# Designing an antibody Fv against a DjlA domain protein

The target is a co-chaperone DjlA N-terminal domain-containing protein from Bacteroidota.

Target sequence (residues unprefixed): MYTNVVNNQDQALCHLFFHCCLEDNQFTEAEMDNLSGKLVTLGLQPKVHIKDELISYRSYKPSITSENEKAYLAWLIQLIRPVNELALYSYCVELCISDPTLDAREASFLSLLAEILDIRPDIAMIIEKLMAQRKTVELQKVF

Starting Fv (heavy chain H:, light chain L:, each numbered sequentially): VH: EVQLVESGGGLVQPGGSLRLSCAASEFTISDYIMSWVRQAPGKGLEWVSVIISTGVTNYADSVKGRFTISRDSSKNTLYLQMNSLRAEDTAVYYCARNLQPGAYEYWGQGTLVTVSS VL: DIQMTQPPSPLFASVGDRVTITCRASQSIYDWLAWYQQKPGKAPKLLIYKADTLHSGVPSRFSGSGSETEFTLTISSLQPDDFATYYCQQDNDFPFTFGQGTKVEIK

Computed backbone of the complex, before any changes:
Amino acid sequence: MYTNVVNNQDQALCHLFFHCCLEDNQFTEAEMDNLSGKLVTLGLQPKVHIKDELISYRSYKPSITSENEKAYLAWLIQLIRPVNELALYSYCVELCISDPTLDAREASFLSLLAEILDIRPDIAMIIEKLMAQRKTVELQKVF
Amino acid sequence: EVQLVESGGGLVQPGGSLRLSCAASEFTISDYIMSWVRQAPGKGLEWVSVIISTGVTNYADSVKGRFTISRDSSKNTLYLQMNSLRAEDTAVYYCARNLQPGAYEYWGQGTLVTVSS
Amino acid sequence: DIQMTQPPSPLFASVGDRVTITCRASQSIYDWLAWYQQKPGKAPKLLIYKADTLHSGVPSRFSGSGSETEFTLTISSLQPDDFATYYCQQDNDFPFTFGQGTKVEIK
């Protein structure tokens, strides 16, 4: 049960980012290093043991279903207590995209997250488009 | 004005059960994070349980598996079902509306639970 | 669990004194710290949340400061109504934990 292992703001943010990255439960060492770098930039590395938190996430991830995902995300968000919700959403979109497109599961997850964060659908769509375009430039090296 | 009124406290033997109620007025209980906090006689404050607006709950380790927080939106009432009571559960029990997950902005008057042989 | 430590009780003071009460967390809680006032037979009353934000209706003589692990509640000029027990409480980590309380008594 995720309420037993995710108990503070730092864990909740870390687990939210895991949830963005590990939708298919695959995670390369390079992807872990990239995620760790983002957590360091946000000041989280000394406050969480990332490898232990990943073990914890994997222990409960199979119990997260389409029926309970909204409640799970609400648990995380109430711990994070975001004041910069658009920025948080943009980090999540960036982590979800491995290419410039979103699959149906990623789109569903991001829709639930935007709802919980009280982000207007038109603003959420602009953020998704912005992040997808930035990813396209990264991969193709063309504007 | 926001009001919270607890009831259901009393004397109970170890191993017994009680159900505490907290009637809320001037706000809809299911729109807020609600908590139970207790205070043993002459002692400090201890968080017991929380329910967030989506219905997700959490508990202190000392009560986990024995206590259940719930709410009834039609009666605008928060509940704490306490089972397998122990002497160390003796306390005044407060319900509270959270400003944040742990910051308690409105409190009831409290209801005393005494667990004694 | 995060342990919250307050100075031993009681703290003796006179009306008009500047009173400071400290609170130390066993690990960083950022600024997720609240202060409560409690009088005998009454429920606690929220004074300050997020370390330094005064709750609505609380007199301006109360203030909070600190971050990470060290926090202070200050009463700039103690009034007769301020003789009470003061608790700090962290809301960074479940379980949310309180200090043991600091009772402010008349000198």
């Amino acid at each position: 049960m995720y309420t037993n292992v995710v108990n503070n703001q730092d864990q909740a943010l870390c687990h939210l980012f895991f949830h963005c990255c590990l939708e298919d439960n695959q995670f390369t060492e390079a992807e872990m290093d990239n995620l760790s770098g983002k957590l360091v930039t946000l000041g989280l590395q000394p406050k969480v043991h990332i490898k232990d938190e990943l073990i914890s996430y994997r222990s409960y991830k199979p119990s997260i279903t389409s029926e309970n995902e909204k409640a799970y995300l609400a648990w995380l968000i109430q711990l994070i207590r975001p004041v910069n919700e658009l920025a948080l959403y943009s980090y999540c979109v960036e982590l979800c995209i491995s290419d410039p497109t979103l699959d149906a599961r990623e789109a569903s997850f991001l829709s639930l997250l935007a709802e919980i964060l009280d982000i207007r659908p038109d603003i959420a769509m602009i953020i998704e488009k912005l992040m997808a375009q930035r990813k396209t430039v990264e991969l193709q090296k063309v504007f | 004005e926001v009001q919270l009124v607890e009831s259901g406290g009393g004397l109970v033997q170890p191993g017994g059960s009680l159900r505490l109620s907290c009637a809320a007025s001037e706000f809809t209980i299911s729109d807020y994070i609600m908590s139970w906090v207790r205070q043993a006689p002459g002692k400090g404050l201890e968080w017991v349980s929380v329910i967030i607006s989506t219905g997700v709950t959490n508990y202190a380790d000392s009560v986990k598996g024995r206590f259940t927080i719930s709410r009834d939106s039609s009666k605008n009432t928060l509940y704490l079902q306490m089972n397998s009571l122990r002497a160390e559960d003796t306390a005044v029990y407060y319900c509270a509306r959270n400003l944040q997950p742990g910051a308690y902005e409105y409190w009831g008057q409290g209801t005393l639970v005494t667990v004694s042989s | 669990d995060i342990q919250m430590t307050q100075p031993p009780s009681p703290l003796f003071a006179s009306v008009g004194d500047r009173v400071t009460i400290t609170c130390r967390a066993s690990q960083s809680i950022y600024d997720w710290l609240a202060w409560y006032q409690q009088k005998p037979g009454k429920a606690p009353k929220l004074l300050i949340y997020k370390a330094d934000t005064l709750h609505s209706g609380v007199p301006s003589r109360f203030s909070g400061s600190g971050s990470e692990t060290e926090f202070t509640l200050t009463i700039s000029s103690l009034q007769p109504d301020d003789f009470a027990t003061y608790y700090c409480q962290q809301d960074n980590d479940f379980p949310f934990t309180f200090g043991q309380g600091t009772k402010v008594e008349i000198k």

All structures and outcomes here come from computational predictions assessed at the interface, not from measurements.

## Step 1: L:F94S

Problem: In CDR-L3, L:F94 rests against N7, W75 and L79, and its backbone hydrogen-bonds to that of N7. Which is predicted to bind more tightly, L:F94S or the reference (the best design so far, here the start)?

Solution: The reference. The variant cannot be placed reliably on the target. Serine could still make the backbone bond, so the missing aromatic ring is the likely cause.

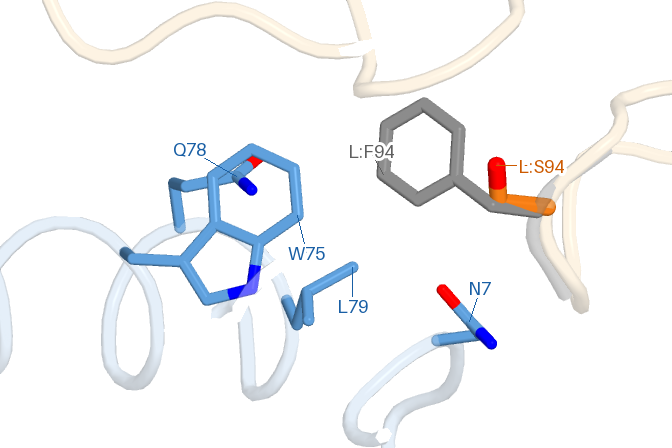
L:F94S beside N7, W75 and L79, with the old side chain gray, the new one orange and target residues blue. These views use one predicted model apiece and draw its polar contacts as dashes; the description keeps to bonds found in a majority of the models.

## Step 2: H:N58Y

Problem: H:N58 in CDR-H2 lies against W75. What is H:N58Y likely to do to binding?

Solution: Likely diminish it greatly, so the reference stays. No dependable binding mode emerges, perhaps because a bulky ring has too little room beside W75.

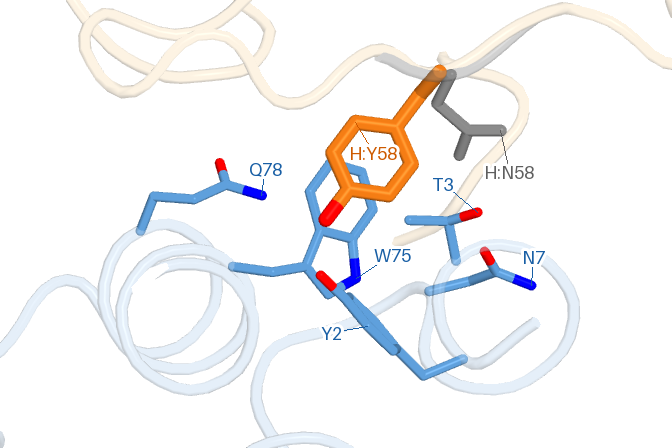
H:N58Y overlaid on the reference pose, near Y2, T3 and W75.

## Step 3: L:D93S

Problem: L:D93 in CDR-L3 touches N8 and hydrogen-bonds to it. Classify predicted binding after L:D93S as increased, decreased or unchanged.

Solution: Increased, and the change is kept. Serine only grazes N7 and N8, so added contact does not explain the gain. A small neutral group may shed its surrounding water more easily than a carboxylate.

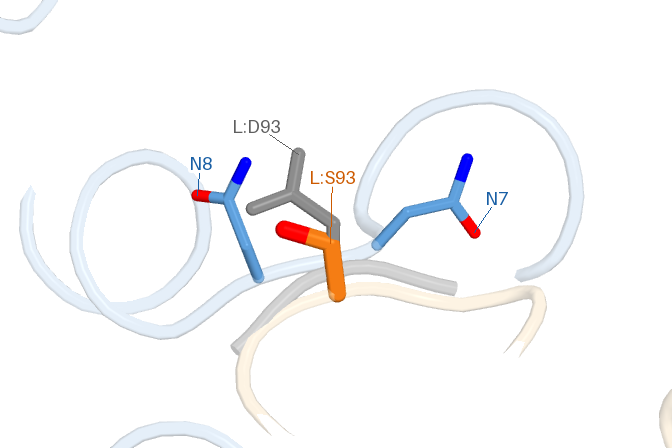
L:D93S beside N7 and N8.

## Step 4: L:D91H

Problem: L:D91 in CDR-L3 holds R81 through a salt bridge and a backbone hydrogen bond. Does L:D91H improve predicted binding?

Solution: Yes, it goes up, and this variant becomes the reference. Histidine retains the backbone bond but gives up the salt bridge. The contacts leave the gain unexplained, though they suggest that the charge pair is dispensable here.

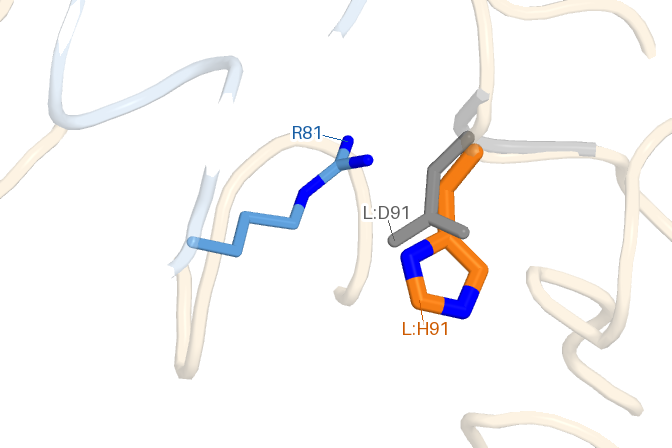
L:D91H beside R81.

## Step 5: L:S93Y

Problem: L:S93 makes only glancing contact with N7 and N8. Compare L:S93Y with the reference: which should bind more tightly?

Solution: The reference, by a wide predicted margin. The variant finds no convincing position, suggesting that tyrosine is too large to sit against this target loop.

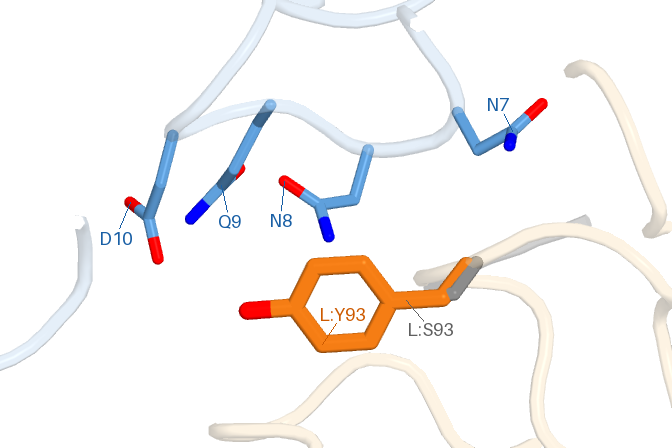
L:S93Y overlaid on the reference pose, near N7, N8, Q9 and D10.

## Step 6: H:N58W, H:P101D and L:S93K

Problem: H:N58 contacts W75, H:P101 in CDR-H3 contacts Q78 and R81, and L:S93 skims N7 and N8. What are H:N58W, H:P101D and L:S93K together likely to do to binding?

Solution: Likely diminish it sharply, and none is kept. The modelled arrangement is uncertain. Tryptophan recalls the bulk of H:N58Y, but either new charge could also be responsible.

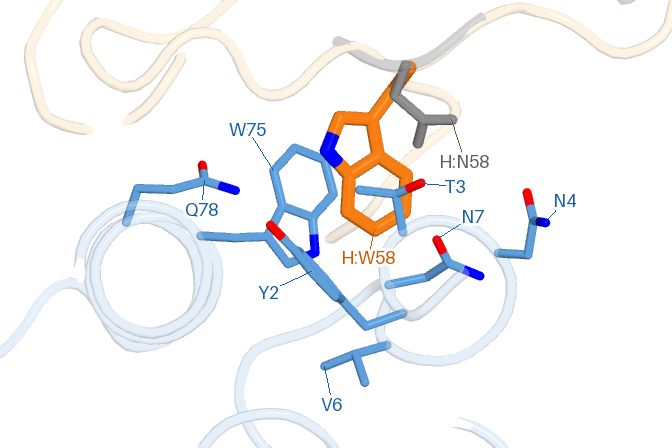
H:N58W overlaid on the reference pose, near T3, N7 and W75.

## Step 7: H:T54V

Problem: H:T54 in CDR-H2 sits against A71 and A74 on a target helix. Is predicted binding increased, decreased or unchanged with H:T54V?

Solution: Greatly increased, giving a new reference. Valine touches the same alanines. It has threonine's branched shape with a methyl in place of the hydroxyl, which probably suits side chains that offer no hydrogen bond.

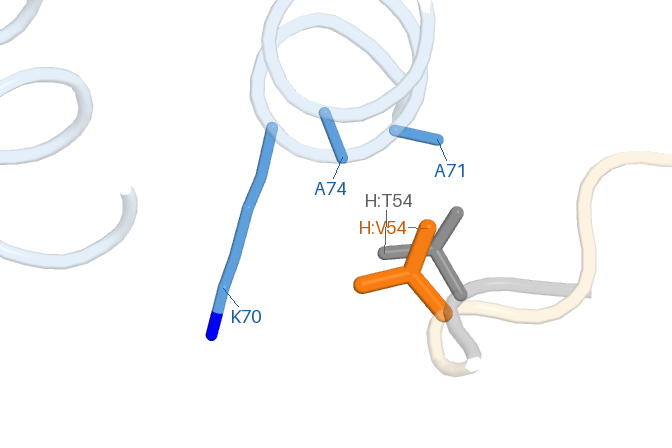
H:T54V beside K70, A71 and A74.

## Step 8: H:I52Y, H:T57L and L:Y30R

Problem: In CDR-H2, H:I52 contacts A74, W75 and Q78, while H:T57 just reaches T3. L:Y30 in CDR-L1 lies against Q9, D10 and K47, hydrogen-bonding to D10 and K47. Do H:I52Y, H:T57L and L:Y30R improve binding?

Solution: No, predicted binding is much worse, and the reference stands. There is no trustworthy pose. Tyrosine might crowd the helix, or arginine might repel K47, but the effects cannot be separated.

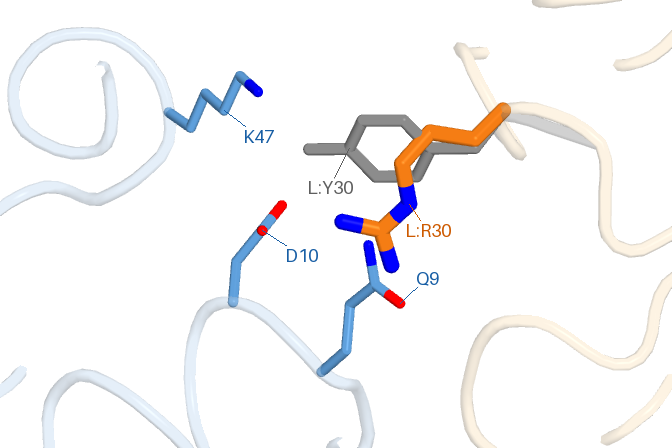
L:Y30R overlaid on the reference pose, near Q9, D10 and K47.

## Step 9: H:V56S

Problem: H:V56 in CDR-H2 nestles against A71 and W75. Which is expected to bind more tightly, H:V56S or the reference?

Solution: The reference, by far. Serine still touches W75 and adds a hydrogen bond to Y2, but it loses A71, and L:Y30 slips off Q9. The polar bond apparently cannot repay the lost nonpolar packing.

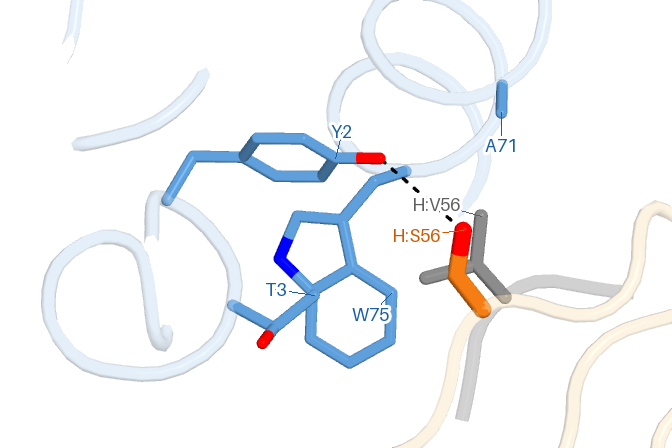
H:V56S among Y2, T3, A71 and W75.

## Step 10: L:F94G

Problem: L:F94 still contacts N7, W75 and L79 and pairs with the N7 backbone. What is L:F94G likely to do to binding?

Solution: Likely diminish it severely, so phenylalanine stays. Glycine scarcely reaches N4 and N7, and the binder shifts. H:I52 loses A74, H:V54 loses A71, and H:N58 trades W75 for T3, while H:I33 gains Q78 and H:P101 gains L79. Together with L:F94S, this suggests that the ring anchors the whole arrangement.

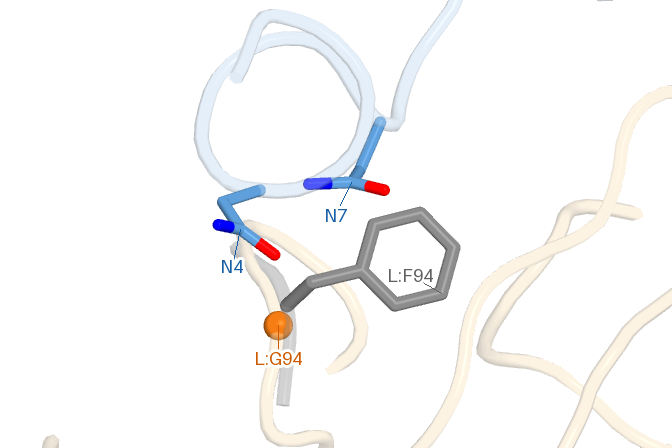
L:F94G near N4 and N7, with the reference binder overlaid on the new pose.

## Step 11: H:I52P, L:F94I and L:F96L

Problem: H:I52 contacts A74, W75 and Q78. In CDR-L3, L:F94 contacts N7, W75 and L79, and L:F96 brushes R81. Classify the predicted effect of H:I52P, L:F94I and L:F96L on binding.

Solution: Strongly decreased, and all are discarded. The complex cannot be modelled with confidence. Proline may distort CDR-H2 and isoleucine may fill the ring's space poorly, though no single change can be blamed.

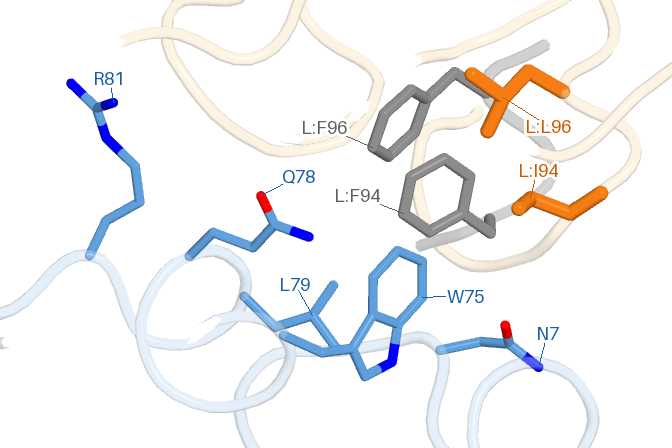
L:F94I and L:F96L near N7, W75, L79 and R81.

## Step 12: H:I52D, H:P101T and L:N92L

Problem: H:I52 lies across A74, W75 and Q78. H:P101 touches Q78 and R81, with a backbone hydrogen bond to R81. L:N92 in CDR-L3 grazes N7, N8, Q9 and R81. Do H:I52D, H:P101T and L:N92L strengthen binding?

Solution: No, predicted binding falls steeply, so the reference holds. The variant's placement is unresolved. Burying aspartate against A74 and W75 is one plausible cost, but this step does not isolate it.

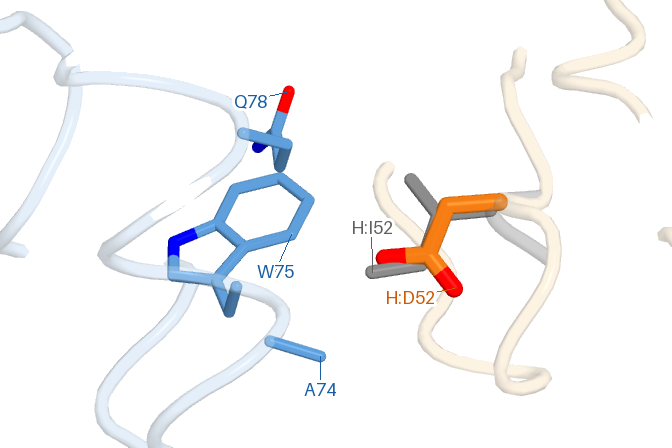
H:I52D overlaid on the reference pose, near A74, W75 and Q78.

## Step 13: L:N92H

Problem: L:N92 only lightly touches N7, N8, Q9 and R81. Compare L:N92H with the reference: which is predicted to bind more tightly?

Solution: Neither; they look equivalent, and the reference is retained. Histidine settles against N8, but L:Y30 loses its Q9 contact and K47 hydrogen bond, and L:W32 loses its hydrogen bond to Q9. The gain and losses may cancel.

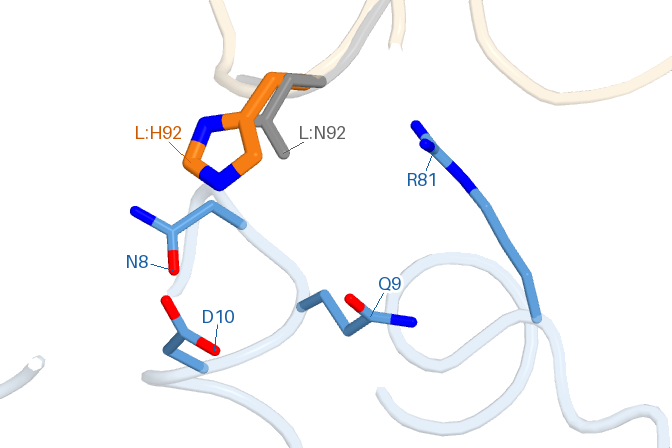
L:N92H beside N8, Q9, D10 and R81.

## Step 14: H:P101Y

Problem: H:P101 rests on Q78 and R81, and its backbone bonds to R81. What is H:P101Y likely to do to binding?

Solution: Likely diminish it, so the change is dropped. Tyrosine preserves the R81 interactions but leaves Q78, while Q9 loses its L:Y30 packing and L:W32 hydrogen bond. The large ring may fit this site awkwardly.

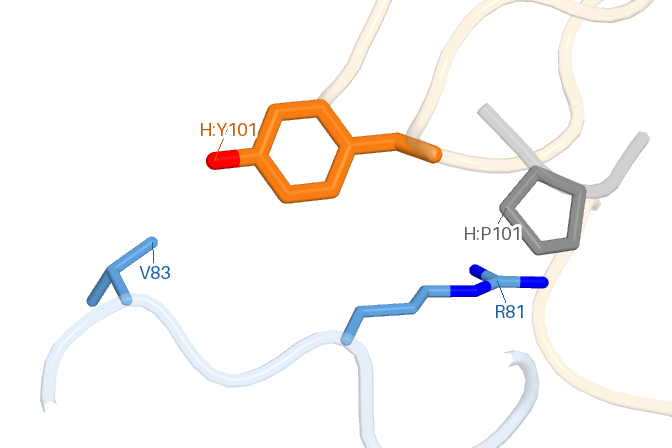
H:P101Y near R81 and V83, with the reference binder overlaid on the new pose.

## Step 15: H:V56Q

Problem: H:V56 contacts A71 and W75. Does H:V56Q leave predicted binding increased, decreased or unchanged?

Solution: Decreased, so valine remains. Glutamine touches Y2, T3 and W75 and hydrogen-bonds to Y2, yet it loses A71, and light-chain interactions with Q9 and K47 fall away. As with serine, a polar group seems a poor exchange for valine's nonpolar fit.

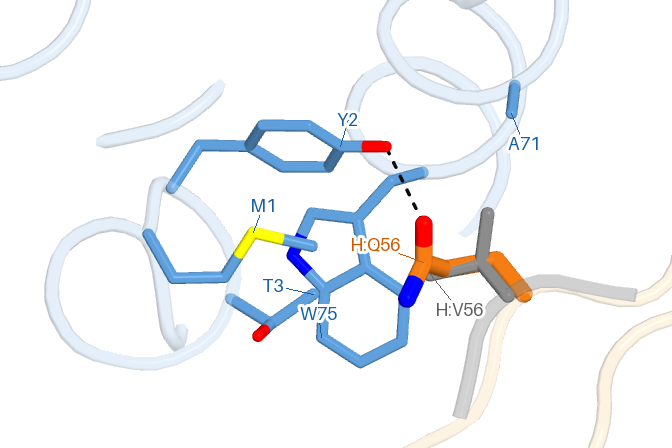
H:V56Q among Y2, T3, A71 and W75.

## Step 16: H:N58S, H:P101I and L:H91D

Problem: H:N58 touches W75, H:P101 touches Q78 and R81, and both H:P101 and L:H91 make backbone hydrogen bonds to R81. Do H:N58S, H:P101I and L:H91D improve binding?

Solution: Yes, predicted binding goes up, and all three enter the reference. Serine keeps W75, isoleucine keeps Q78 and R81 without the backbone bond, and aspartate restores the salt bridge. H:I33 gains Q78 and H:Q100 gains R81, while L:Y30 loses its K47 hydrogen bond.

A snugger fit around Q78 and R81 may explain the gain. The credit belongs to the combination, especially since histidine outperforms aspartate when L:D91H is tested alone.

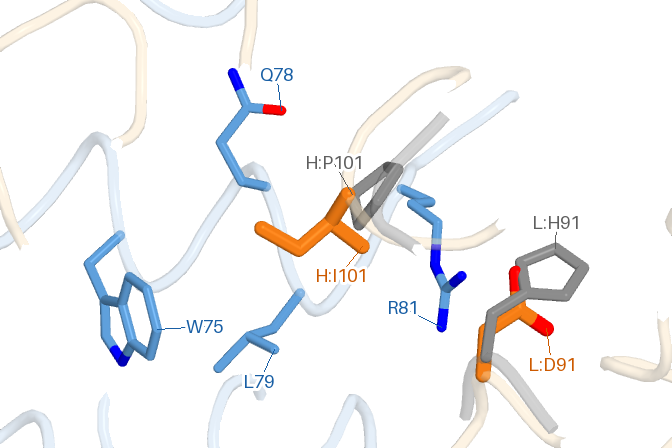
H:P101I and L:H91D near W75, Q78, L79 and R81.

## Step 17: H:V54S

Problem: H:V54 covers A71 and A74. Which is expected to bind more tightly, H:V54S or the reference?

Solution: The reference. Serine hardly reaches either alanine, and H:Q100 loses R81. Valine outperforms both serine and threonine here, suggesting that this patch favors a nonpolar partner.

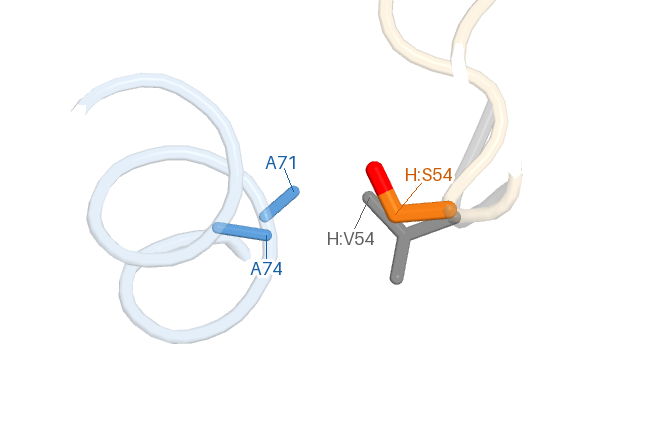
H:V54S beside A71 and A74.

## The final design

The best design comes from step 16. It differs from the start by H:T54V, H:N58S, H:P101I and L:D93S, and it is predicted to bind far better, with a confidently modelled interface.

Final sequence: VH: EVQLVESGGGLVQPGGSLRLSCAASEFTISDYIMSWVRQAPGKGLEWVSVIISVGVTSYADSVKGRFTISRDSSKNTLYLQMNSLRAEDTAVYYCARNLQIGAYEYWGQGTLVTVSS VL: DIQMTQPPSPLFASVGDRVTITCRASQSIYDWLAWYQQKPGKAPKLLIYKADTLHSGVPSRFSGSGSETEFTLTISSLQPDDFATYYCQQDNSFPFTFGQGTKVEIK

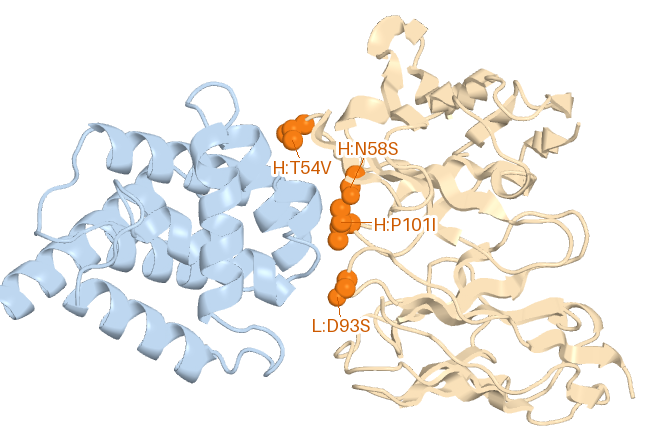
The final complex, with the target pale blue, the binder pale orange and side chains that differ from the start as orange spheres.

## What this target wants from a binder

The predictions favor nonpolar cover for the helix bearing A71, A74, W75 and L79. Single changes support an aromatic ring at L:F94 and compact hydrophobic side chains at H:V54 and H:V56. H:I52 shares this patch, though its replacements appear only in combinations.

Around R81, the favored design combines the L:D91 salt bridge with packing from L:W32, H:Q100 and H:I101. Histidine can also serve at L:91, where the backbone hydrogen bond is the common feature. Along the stretch from N7 to D10, hydrogen bonds come from the L:F94 backbone, L:S93, L:W32 and L:Y30.

The predictions also favor small, neutral side chains at H:58 and L:93. They argue against large rings there or at H:101, against shrinking L:F94, and against polar replacements for H:V54 or H:V56, even when these add a hydrogen bond.